The target is a bacterial head decoration protein.

Target sequence: MAFLDDAVLDSGLSALTGISSPVLHICSAEPTSRSEALSLSLGNKTGITIGSPGDRTGGGRKVTISAITDGEVTATDEATSWAIIDDSKLWAANDLSAPQNVTDGNTFTLPAFDIGIPDPA

Starting nanobody (VHH) sequence: EVQLVESGGGLVQPGGSLTLSCAASGSISSFRIVAWYRQAPGKKRELVAGIRSDGSTFYMDSVKGRFTISRDNAKNSVYLQMNSLRAEDTAVYYCAAASYGSKRFNYWGQGTLVTVSS

Backbone model:
């Protein structure tokens, strides 16, 4: 089994905790660029909280995105994905645990979730 | 099973117009989203425009005001009207669709080439 010290994994995760003005978008499909995230966006929450690196269940390290209770919905569709962007780039994106239908003018909620880097195989 | 076929590509001068068509072999209304992507040589594929099942549309910033996406359910087709074309619009344009329940664009056409050159 390969070995990487936690500090190596945490250096990667620190890029996320260091984002100065992170915005989470919920999207119609998983974006692969900032431009795509904005185009596919169904809503967003500014000023999200990204916690410090910690132990990941099953191995590796992770950061936790705090729960969102007041996200703004700006378009009507099925939200399938989330994306974290700032003014310059797409930092992370992945599937929502379950798709949810959203309606323009409403709010969205997301429970807290993790972004992880697993131990090497 | 559903197939997507693009047409309408070609050579056009800067400032010109083209209409791209995407014909579906099944019901186009069965898709949650239909979108146009493009890929220029040596570049990543990028989303250009899309239309959702409720008819709402969205566009990448660089094409807003120049491109218009539309849908004709009776003809099982989606169209991309491209006006005021620029050299940087040169790319292979792909029609893509996401079915209900899919988290991704899971249907893709083979692409149609648009070349903007004097």
């Amino acid at each position: 089994m390969a070995f990487l010290d936690d500090a190596v994994l945490d250096s990667g995760l620190s890029a996320l905790t260091g984002i100065s003005s992170p915005v989470l978008h919920i999207c119609s499909a998983e974006p692969t660029s900032r431009s795509e995230a904005l185009s596919l966006s169904l809503g967003n929450k500014t000023g999200i909280t990204i916690g410090s690196p910690g132990d990941r269940t099953g191995g590796g390290r992770k950061v936790t995105i705090s729960a969102i209770t007041d996200g703004e919905v700006t378009a009507t569709d099925e939200a399938t994905s989330w994306a974290i962007i700032d003014d310059s780039k797409l930092w992370a994106a992945n599937d929502l645990s379950a798709p949810q239908n959203v309606t323009d003018g409403n709010t969205f909620t997301l429970p807290a979730f993790d972004i992880g880097i697993p131990d090497p195989a | 099973e559903v197939q997507l076929v693009e047409s309408g590509g070609g050579l056009v001068q800067p400032g010109g117009s083209l209409t791209l068509s995407c014909a579906a072999s099944g019901s186009i209304s069965s898709f949650r989203i239909v979108a146009w992507y493009r890929q220029a040589p040596g570049k990543k594929r990028e989303l250009v425009a899309g239309i959702r099942s409720d008819g709402s549309t969205f566009y990448m910033d660089s094409v807003k005001g120049r491109f218009t996406i539309s849908r004709d359910n009776a003809k099982n087709s989606v169209y991309l009207q491209m006006n005021s074309l620029r050299a940087e619009d040169t790319a292979v344009y792909y029609c893509a669709a996401a079915s209900y329940g899919s988290k991704r664009f899971n249907y893709w056409g083979q692409g149609t080439l648009v070349t903007v050159s004097s």

All structures and outcomes here were computed, so "better" and "poorer" refer to predictions and not to measured affinities.

## Mutant 1: D54S

The binder's Asp54, in CDR2, only grazed target Thr76. With serine there, predicted affinity was essentially unchanged, and the starting design remained the parent sequence. Ser54 was just as marginal a contact, which suggests that the charge mattered little, although a few contacts shifted elsewhere.

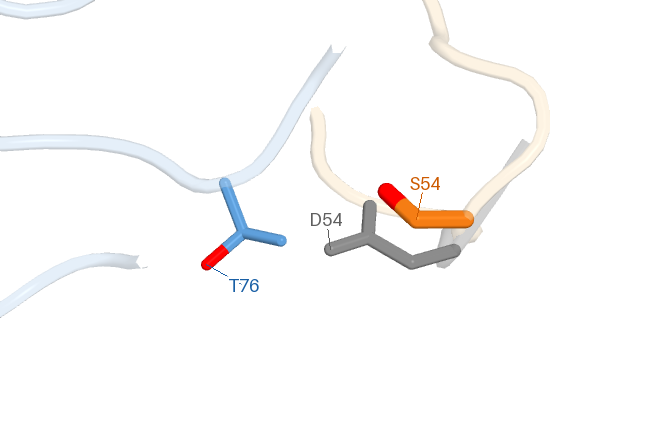
D54S beside target Thr76, with the old side chain in gray, the new one in orange and the target residue in blue. Each close-up shows one of several predicted models, with close polar atoms joined by dashes; only those that persist from model to model count as bonds in the text.

## Mutant 2: R32Y+I33Q+R104K

In CDR1, Arg32 formed salt bridges with target Asp77 and Glu78 and hydrogen-bonded to the Ser28 backbone, while binder Ile33 brushed target Ser28 and Asp77. In CDR3, Arg104 paired with target Glu30 and Asp95. The calculation strongly disfavored the combination and gave no reliable pose. Removing a positive charge beside the target's acids is a plausible cause, but the changes were not separated.

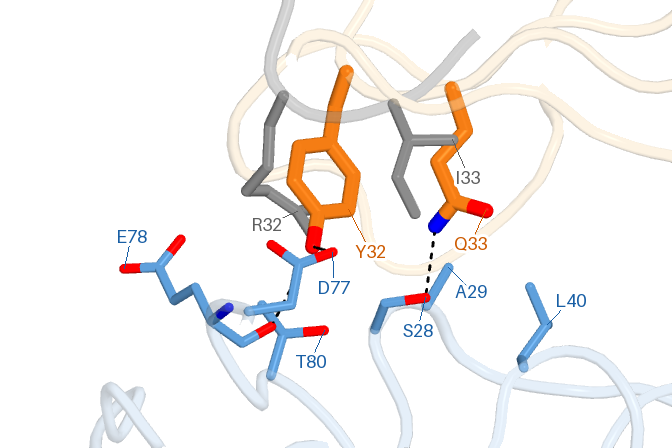
R32Y and I33Q near target Ser28, Ala29, Leu40, Asp77, Glu78 and Thr80.

## Mutant 3: R52L

Arg52, in CDR2, lay against target Asp77 and formed a salt bridge with it. Predicted affinity fell sharply with leucine, and the binder could not be placed with confidence. Leucine offers hydrophobic bulk but cannot pair with a carboxylate, which probably explains the loss.

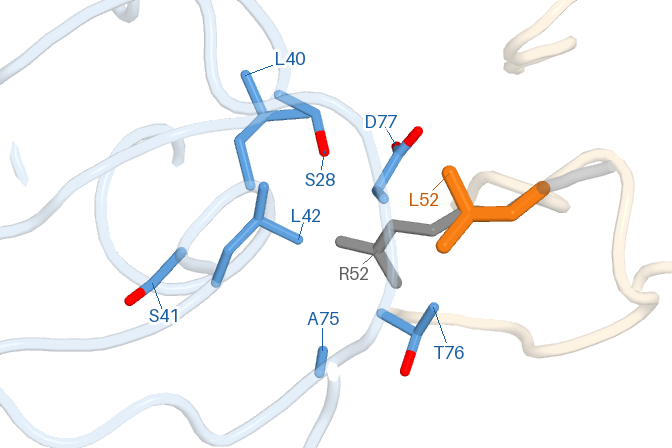
R52L overlaid on the parent pose, near target Ser28, Leu40 and Asp77.

## Mutant 4: S102R

Ser102, in CDR3, made only glancing contact with target Thr80. The mutant was a poorer predicted binder. Arg102 made the same faint contact and gained no partner, so the contacts do not explain the drop.

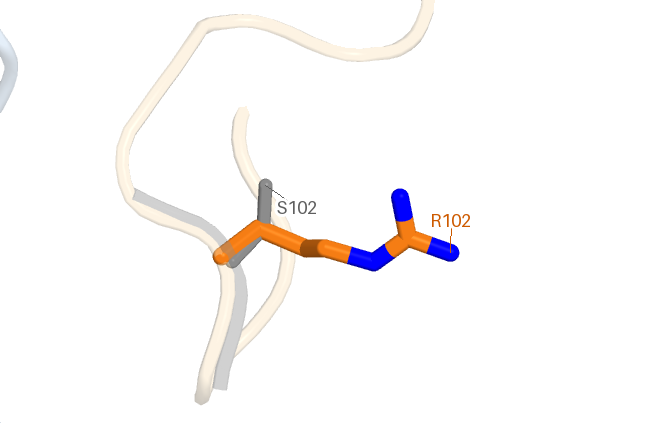
S102R, with no target residue close enough to be drawn.

## Mutant 5: R52I+K103S+R104Y

Binder Arg52 paired with target Asp77, and binder Arg104 with target Glu30 and Asp95. CDR3's Lys103 rested against target Thr80, Asp95 and Pro99 and hydrogen-bonded to the Leu96 backbone. Replacing all three was heavily disfavored by the calculation, and no dependable pose emerged. Stripping so much positive charge from a binder facing an acidic surface probably hurt, though no single change can be blamed.

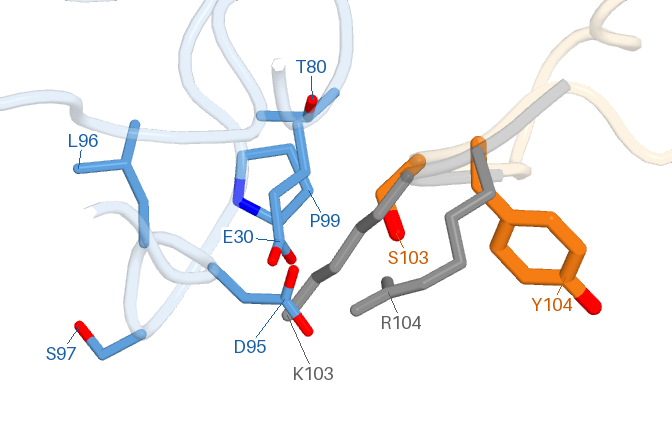
K103S and R104Y overlaid on the parent pose, near target Glu30, Thr80, Asp95, Leu96 and Pro99.

## Mutant 6: R52Y

Tyrosine replaced the CDR2 arginine that paired with target Asp77. The result was a much poorer predicted binder whose placement was uncertain. Tyrosine can donate a hydrogen bond, but a neutral hydroxyl was apparently no substitute for the charged group.

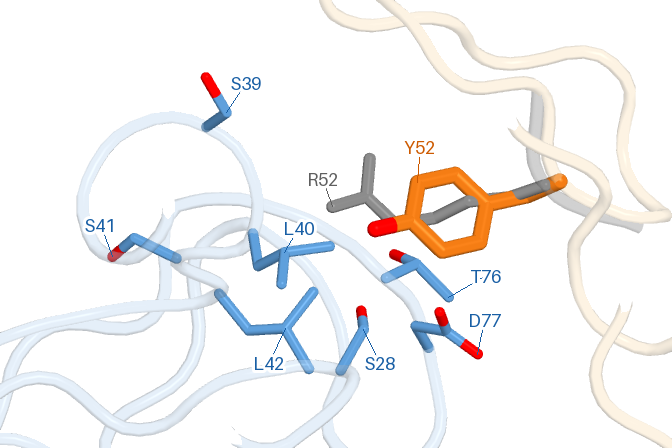
R52Y overlaid on the parent pose, near target Ser28, Leu40 and Asp77.

## Mutant 7: A98L

Ala98, in CDR3, had no consistent contact with the target. Predicted affinity rose sharply with leucine, and this mutant became the parent sequence.

Leu98 reached target Ala29, probably filling space that alanine had left empty and burying nonpolar surface. Binder Lys103 also gained a salt bridge with target Asp95 while losing its contacts with Leu96 and Pro99, so a small loop adjustment may have contributed.

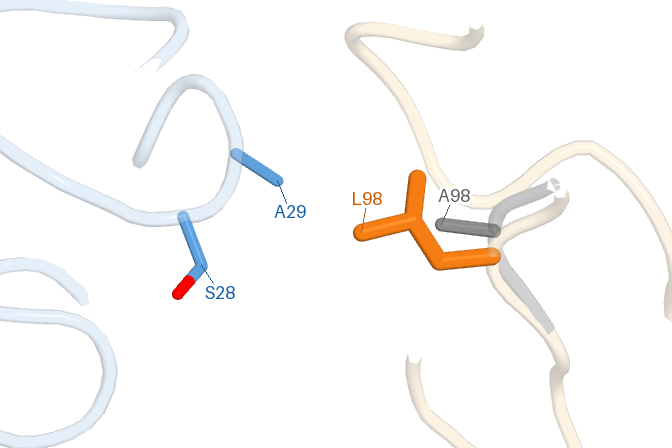
A98L beside target Ser28 and Ala29.

## Mutant 8: R52Y+S102R+K103S

In the new parent sequence, Arg52 still paired with target Asp77, and binder Ser102 skimmed target Thr80. Binder Lys103 touched target Thr80, formed a salt bridge with Asp95 and shared a backbone hydrogen bond with Glu30. The calculation strongly disfavored this mutant, leaving its pose unresolved. R52Y had been very costly alone and may have been enough to mask any effect of the CDR3 changes.

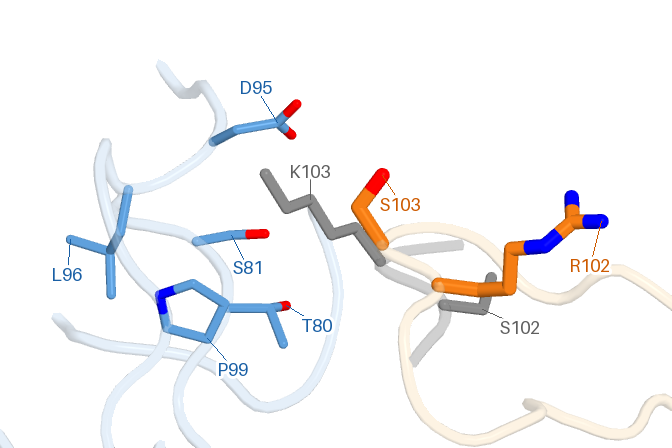
K103S and S102R overlaid on the parent pose, near target Thr80, Ser81, Asp95, Leu96 and Pro99.

## Mutant 9: R52A+Y59F+R104K

These changes involved the arginine facing target Asp77, the arginine facing target Glu30 and Asp95, and CDR2's Tyr59, which lightly touched target Ser39. Predicted affinity fell a long way, with no trustworthy pose. Y59F and R104K preserve the ring and the charge respectively, so cutting Arg52 back to alanine is the likeliest cause, although it was not isolated.

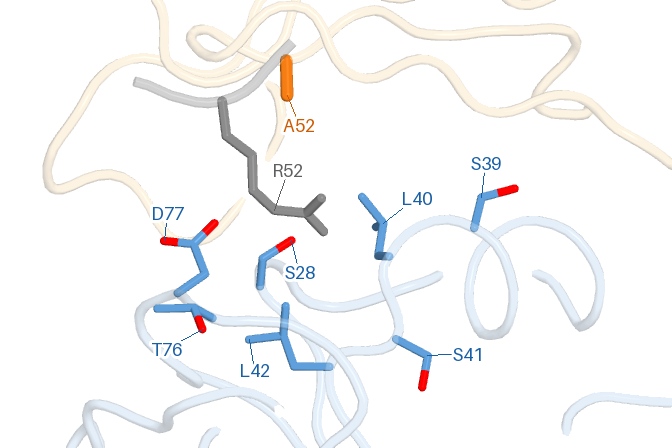
R52A near target Ser28, Leu40, Thr76 and Asp77.

## Mutant 10: R52Y

The binder's Arg52, partner of target Asp77, was again changed to tyrosine, now with Leu98 present. This too was a much poorer predicted binder. Here the contacts could be read: Tyr52 hydrogen-bonded to target Ser28 and lay against Ser28 and Asp77. Those contacts apparently did not repay the lost salt bridge.

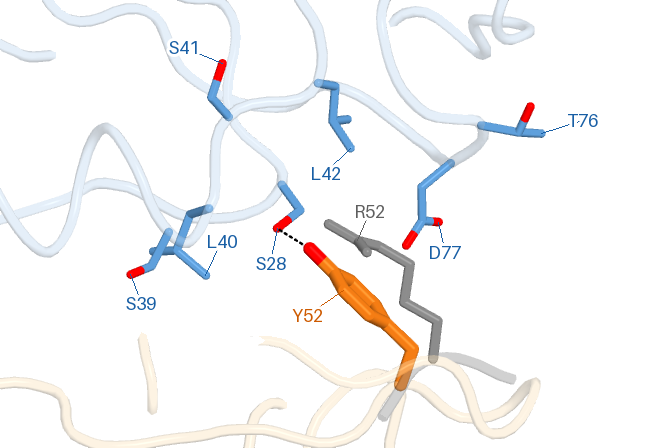
R52Y near target Ser28, Thr76 and Asp77.

## Mutant 11: R104H

Binder Arg104 leaned on target Glu30 and formed salt bridges with Glu30 and Asp95. The calculation had no real preference between arginine and histidine, so the parent sequence was kept. His104 stayed against Glu30 without either salt bridge. These ion pairs may have added little overall, as can happen when their attraction barely offsets the cost of shedding water.

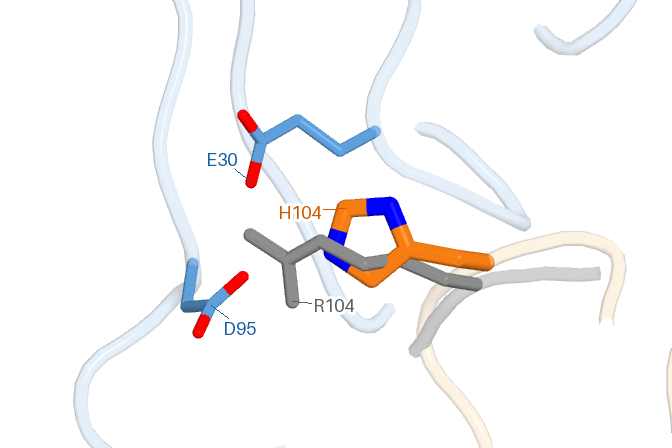
R104H beside target Glu30 and Asp95.

## Mutant 12: F105M

Phe105, in CDR3, sat against target Ala29 and Leu40. With methionine, predicted affinity dropped steeply. Met105 held no persistent target contact, suggesting that this nonpolar patch suited a broad, rigid ring better than a slim, flexible chain.

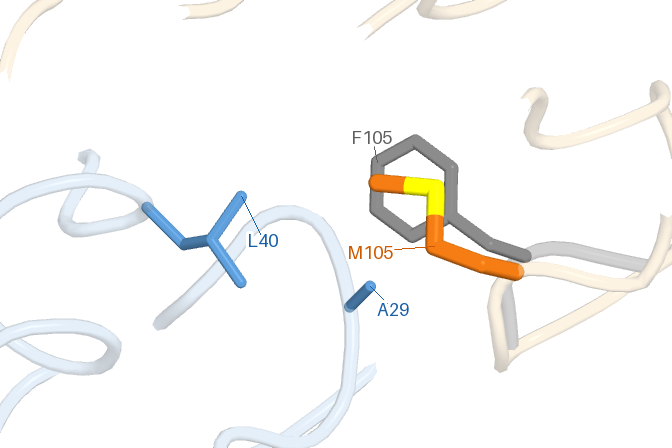
F105M beside target Ala29 and Leu40.

## Mutant 13: R52H

Histidine took the place of binder Arg52 opposite target Asp77. The change was strongly disfavored by the calculation, which found no convincing pose. Histidine is shorter and mostly uncharged at neutral pH, so it probably could not maintain the salt bridge.

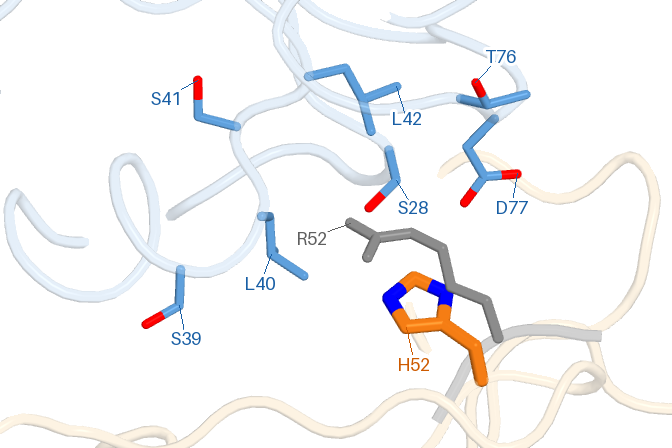
R52H near target Ser28, Leu40, Thr76 and Asp77.

## Mutant 14: R32K+S102R+K103S

Binder Arg32 paired with target Asp77 and Glu78 and hydrogen-bonded to the backbones of Ser28 and Glu78. In CDR3, Ser102 grazed target Thr80, while Lys103 contacted target Glu30, Thr80 and Asp95. This mutant was a better predicted binder and became the parent sequence.

Lys32 kept the backbone hydrogen bonds and the Glu78 salt bridge, touched Asp77 without pairing with it, and added a hydrogen bond to target Thr80. Ser103 retained the backbone bond to target Glu30 and hydrogen-bonded to Asp95 and the Thr80 backbone. The backbone of binder Arg102 also bonded to Thr80. Nearby, binder Tyr100 settled against target Glu78, which accepted a backbone hydrogen bond from binder Gly101.

The smaller residues at 32 and 103 may have let CDR3 lie closer to the target, but the credit belongs to the changes as a group.

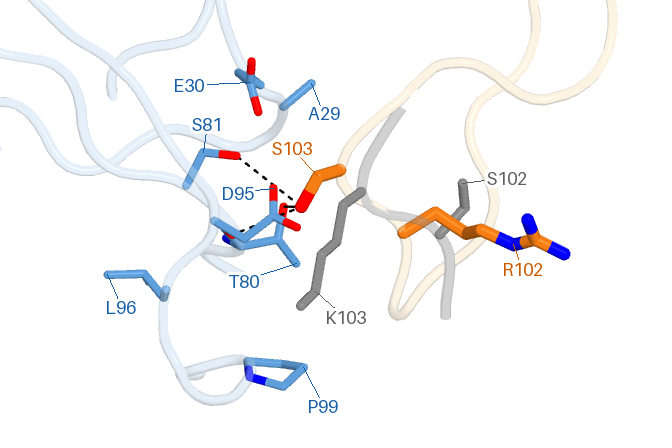
K103S and S102R near target Glu30, Thr80, Asp95 and their neighbors.

## Mutant 15: K32D

Binder Lys32 contacted target Ser28, Asp77 and Thr80 and formed a salt bridge with Glu78. When its charge was reversed, predicted affinity fell sharply. The binder adopted a different pose, with Asp32 pairing with target Arg34. Repulsion from Asp77 and Glu78 probably made the earlier arrangement unfavorable.

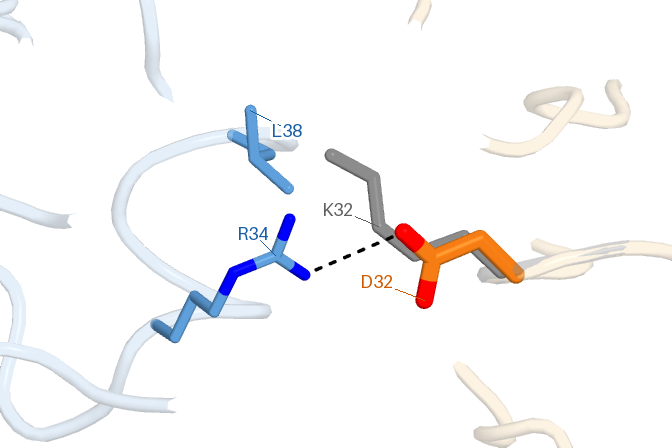
K32D near target Arg34 and Leu38, with the parent binder overlaid on the new pose.

## Mutant 16: R52P

Binder Arg52 now hydrogen-bonded to target Ser28 as well as pairing with Asp77. Proline gave a poorer predicted binder. Pro52 made no lasting target contact, and binder Lys32 lost its bond to target Thr80 while coming to rest against Ser28. The penalty was milder than for earlier replacements at 52, perhaps because the added CDR3 contacts helped hold the pose.

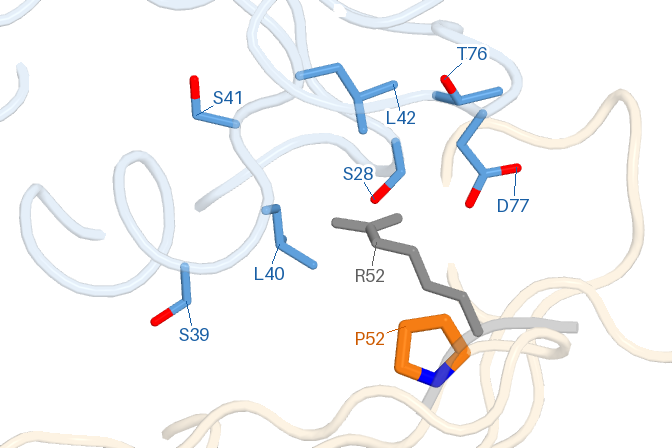
R52P near target Ser28, Leu40, Thr76 and Asp77.

## Mutant 17: F58R

Phe58, in CDR2, lay against target Ser39 and Leu40 at the end of a helix. The calculation favored arginine, and this mutant became the parent sequence.

Arg58 still touched Ser39 and hydrogen-bonded to the backbones of target Leu38, Ser39 and Ser41. The C-terminal end of a helix exposes carbonyl oxygens, which likely suited a positively charged donor. The gain came despite the loss of hydrogen bonds from binder Lys32 and Arg102 to target Thr80, and from binder Arg52 to target Ser28.

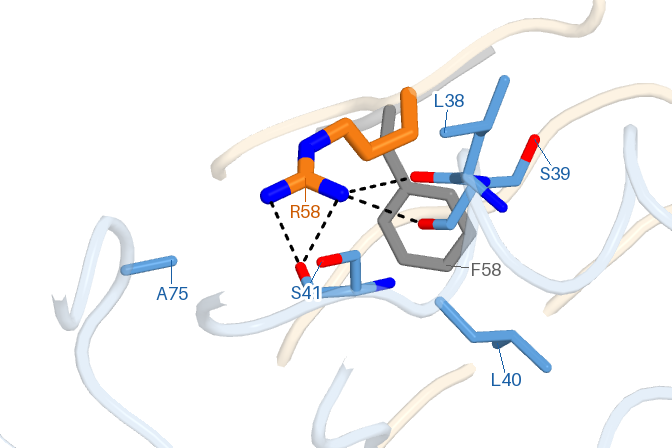
F58R beside target Leu38, Ser39, Leu40, Ser41 and Ala75.

## Mutant 18: R102S

Binder Arg102 now only brushed target Ser28, Glu78 and Thr80. Restoring serine left predicted affinity about level, and the parent sequence was kept. Ser102 made the same faint contacts, with small shifts elsewhere, so arginine appeared dispensable here.

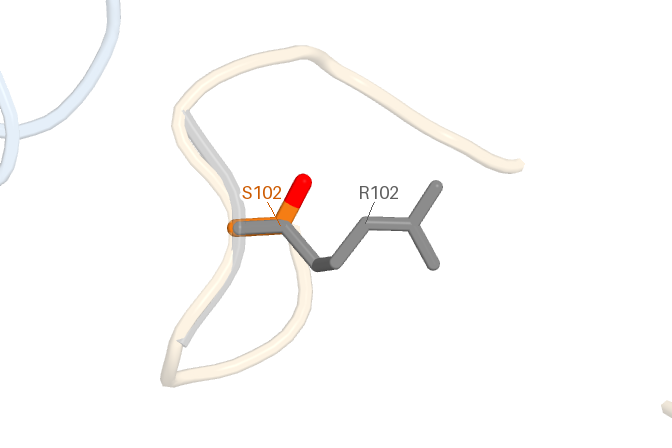
R102S, with no target residue near enough to be shown.

## The final design and what the target wants

The best design was mutant 17, carrying R32K+F58R+A98L+S102R+K103S. It was a far better predicted binder than the start, with a confidently modelled interface.

Final sequence: EVQLVESGGGLVQPGGSLTLSCAASGSISSFKIVAWYRQAPGKKRELVAGIRSDGSTRYMDSVKGRFTISRDNAKNSVYLQMNSLRAEDTAVYYCAALSYGRSRFNYWGQGTLVTVSS

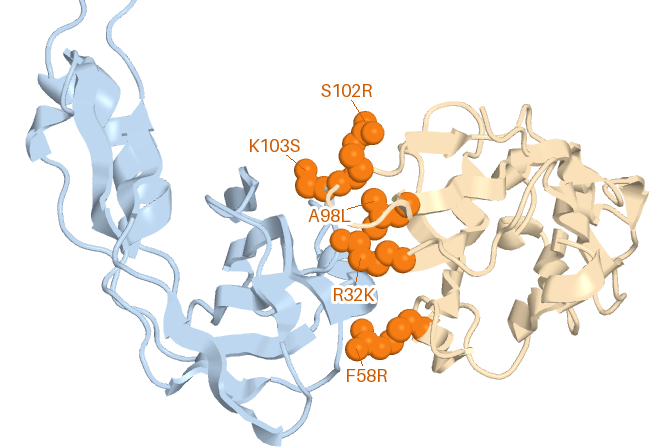
The final complex, with the target in pale blue, the binder in pale orange and the side chains that differ from the start as orange spheres.

The predictions favor positive charge facing target Asp77 and Glu78: arginine at binder position 52, and lysine or arginine at 32. They also favor nonpolar bulk over target Ala29 and Leu40, supplied by binder Leu98 and Phe105, and an arginine at 58 donating hydrogen bonds to the end of the target helix.

In the favored CDR3 arrangement, Tyr100 and Gly101 met target Glu78, and a small polar Ser103 bonded to target Glu30 and Asp95. Framework residues Tyr37 and Leu47 both contacted target Glu36 but were never varied. Serine at binder positions 54 and 102 and histidine at 104 were tolerated.

The predictions argue against replacing Arg52, putting an acid at 32 or trading the Phe105 ring for methionine. Extra positive charge without a partner, as at 102, brought no predicted benefit by itself.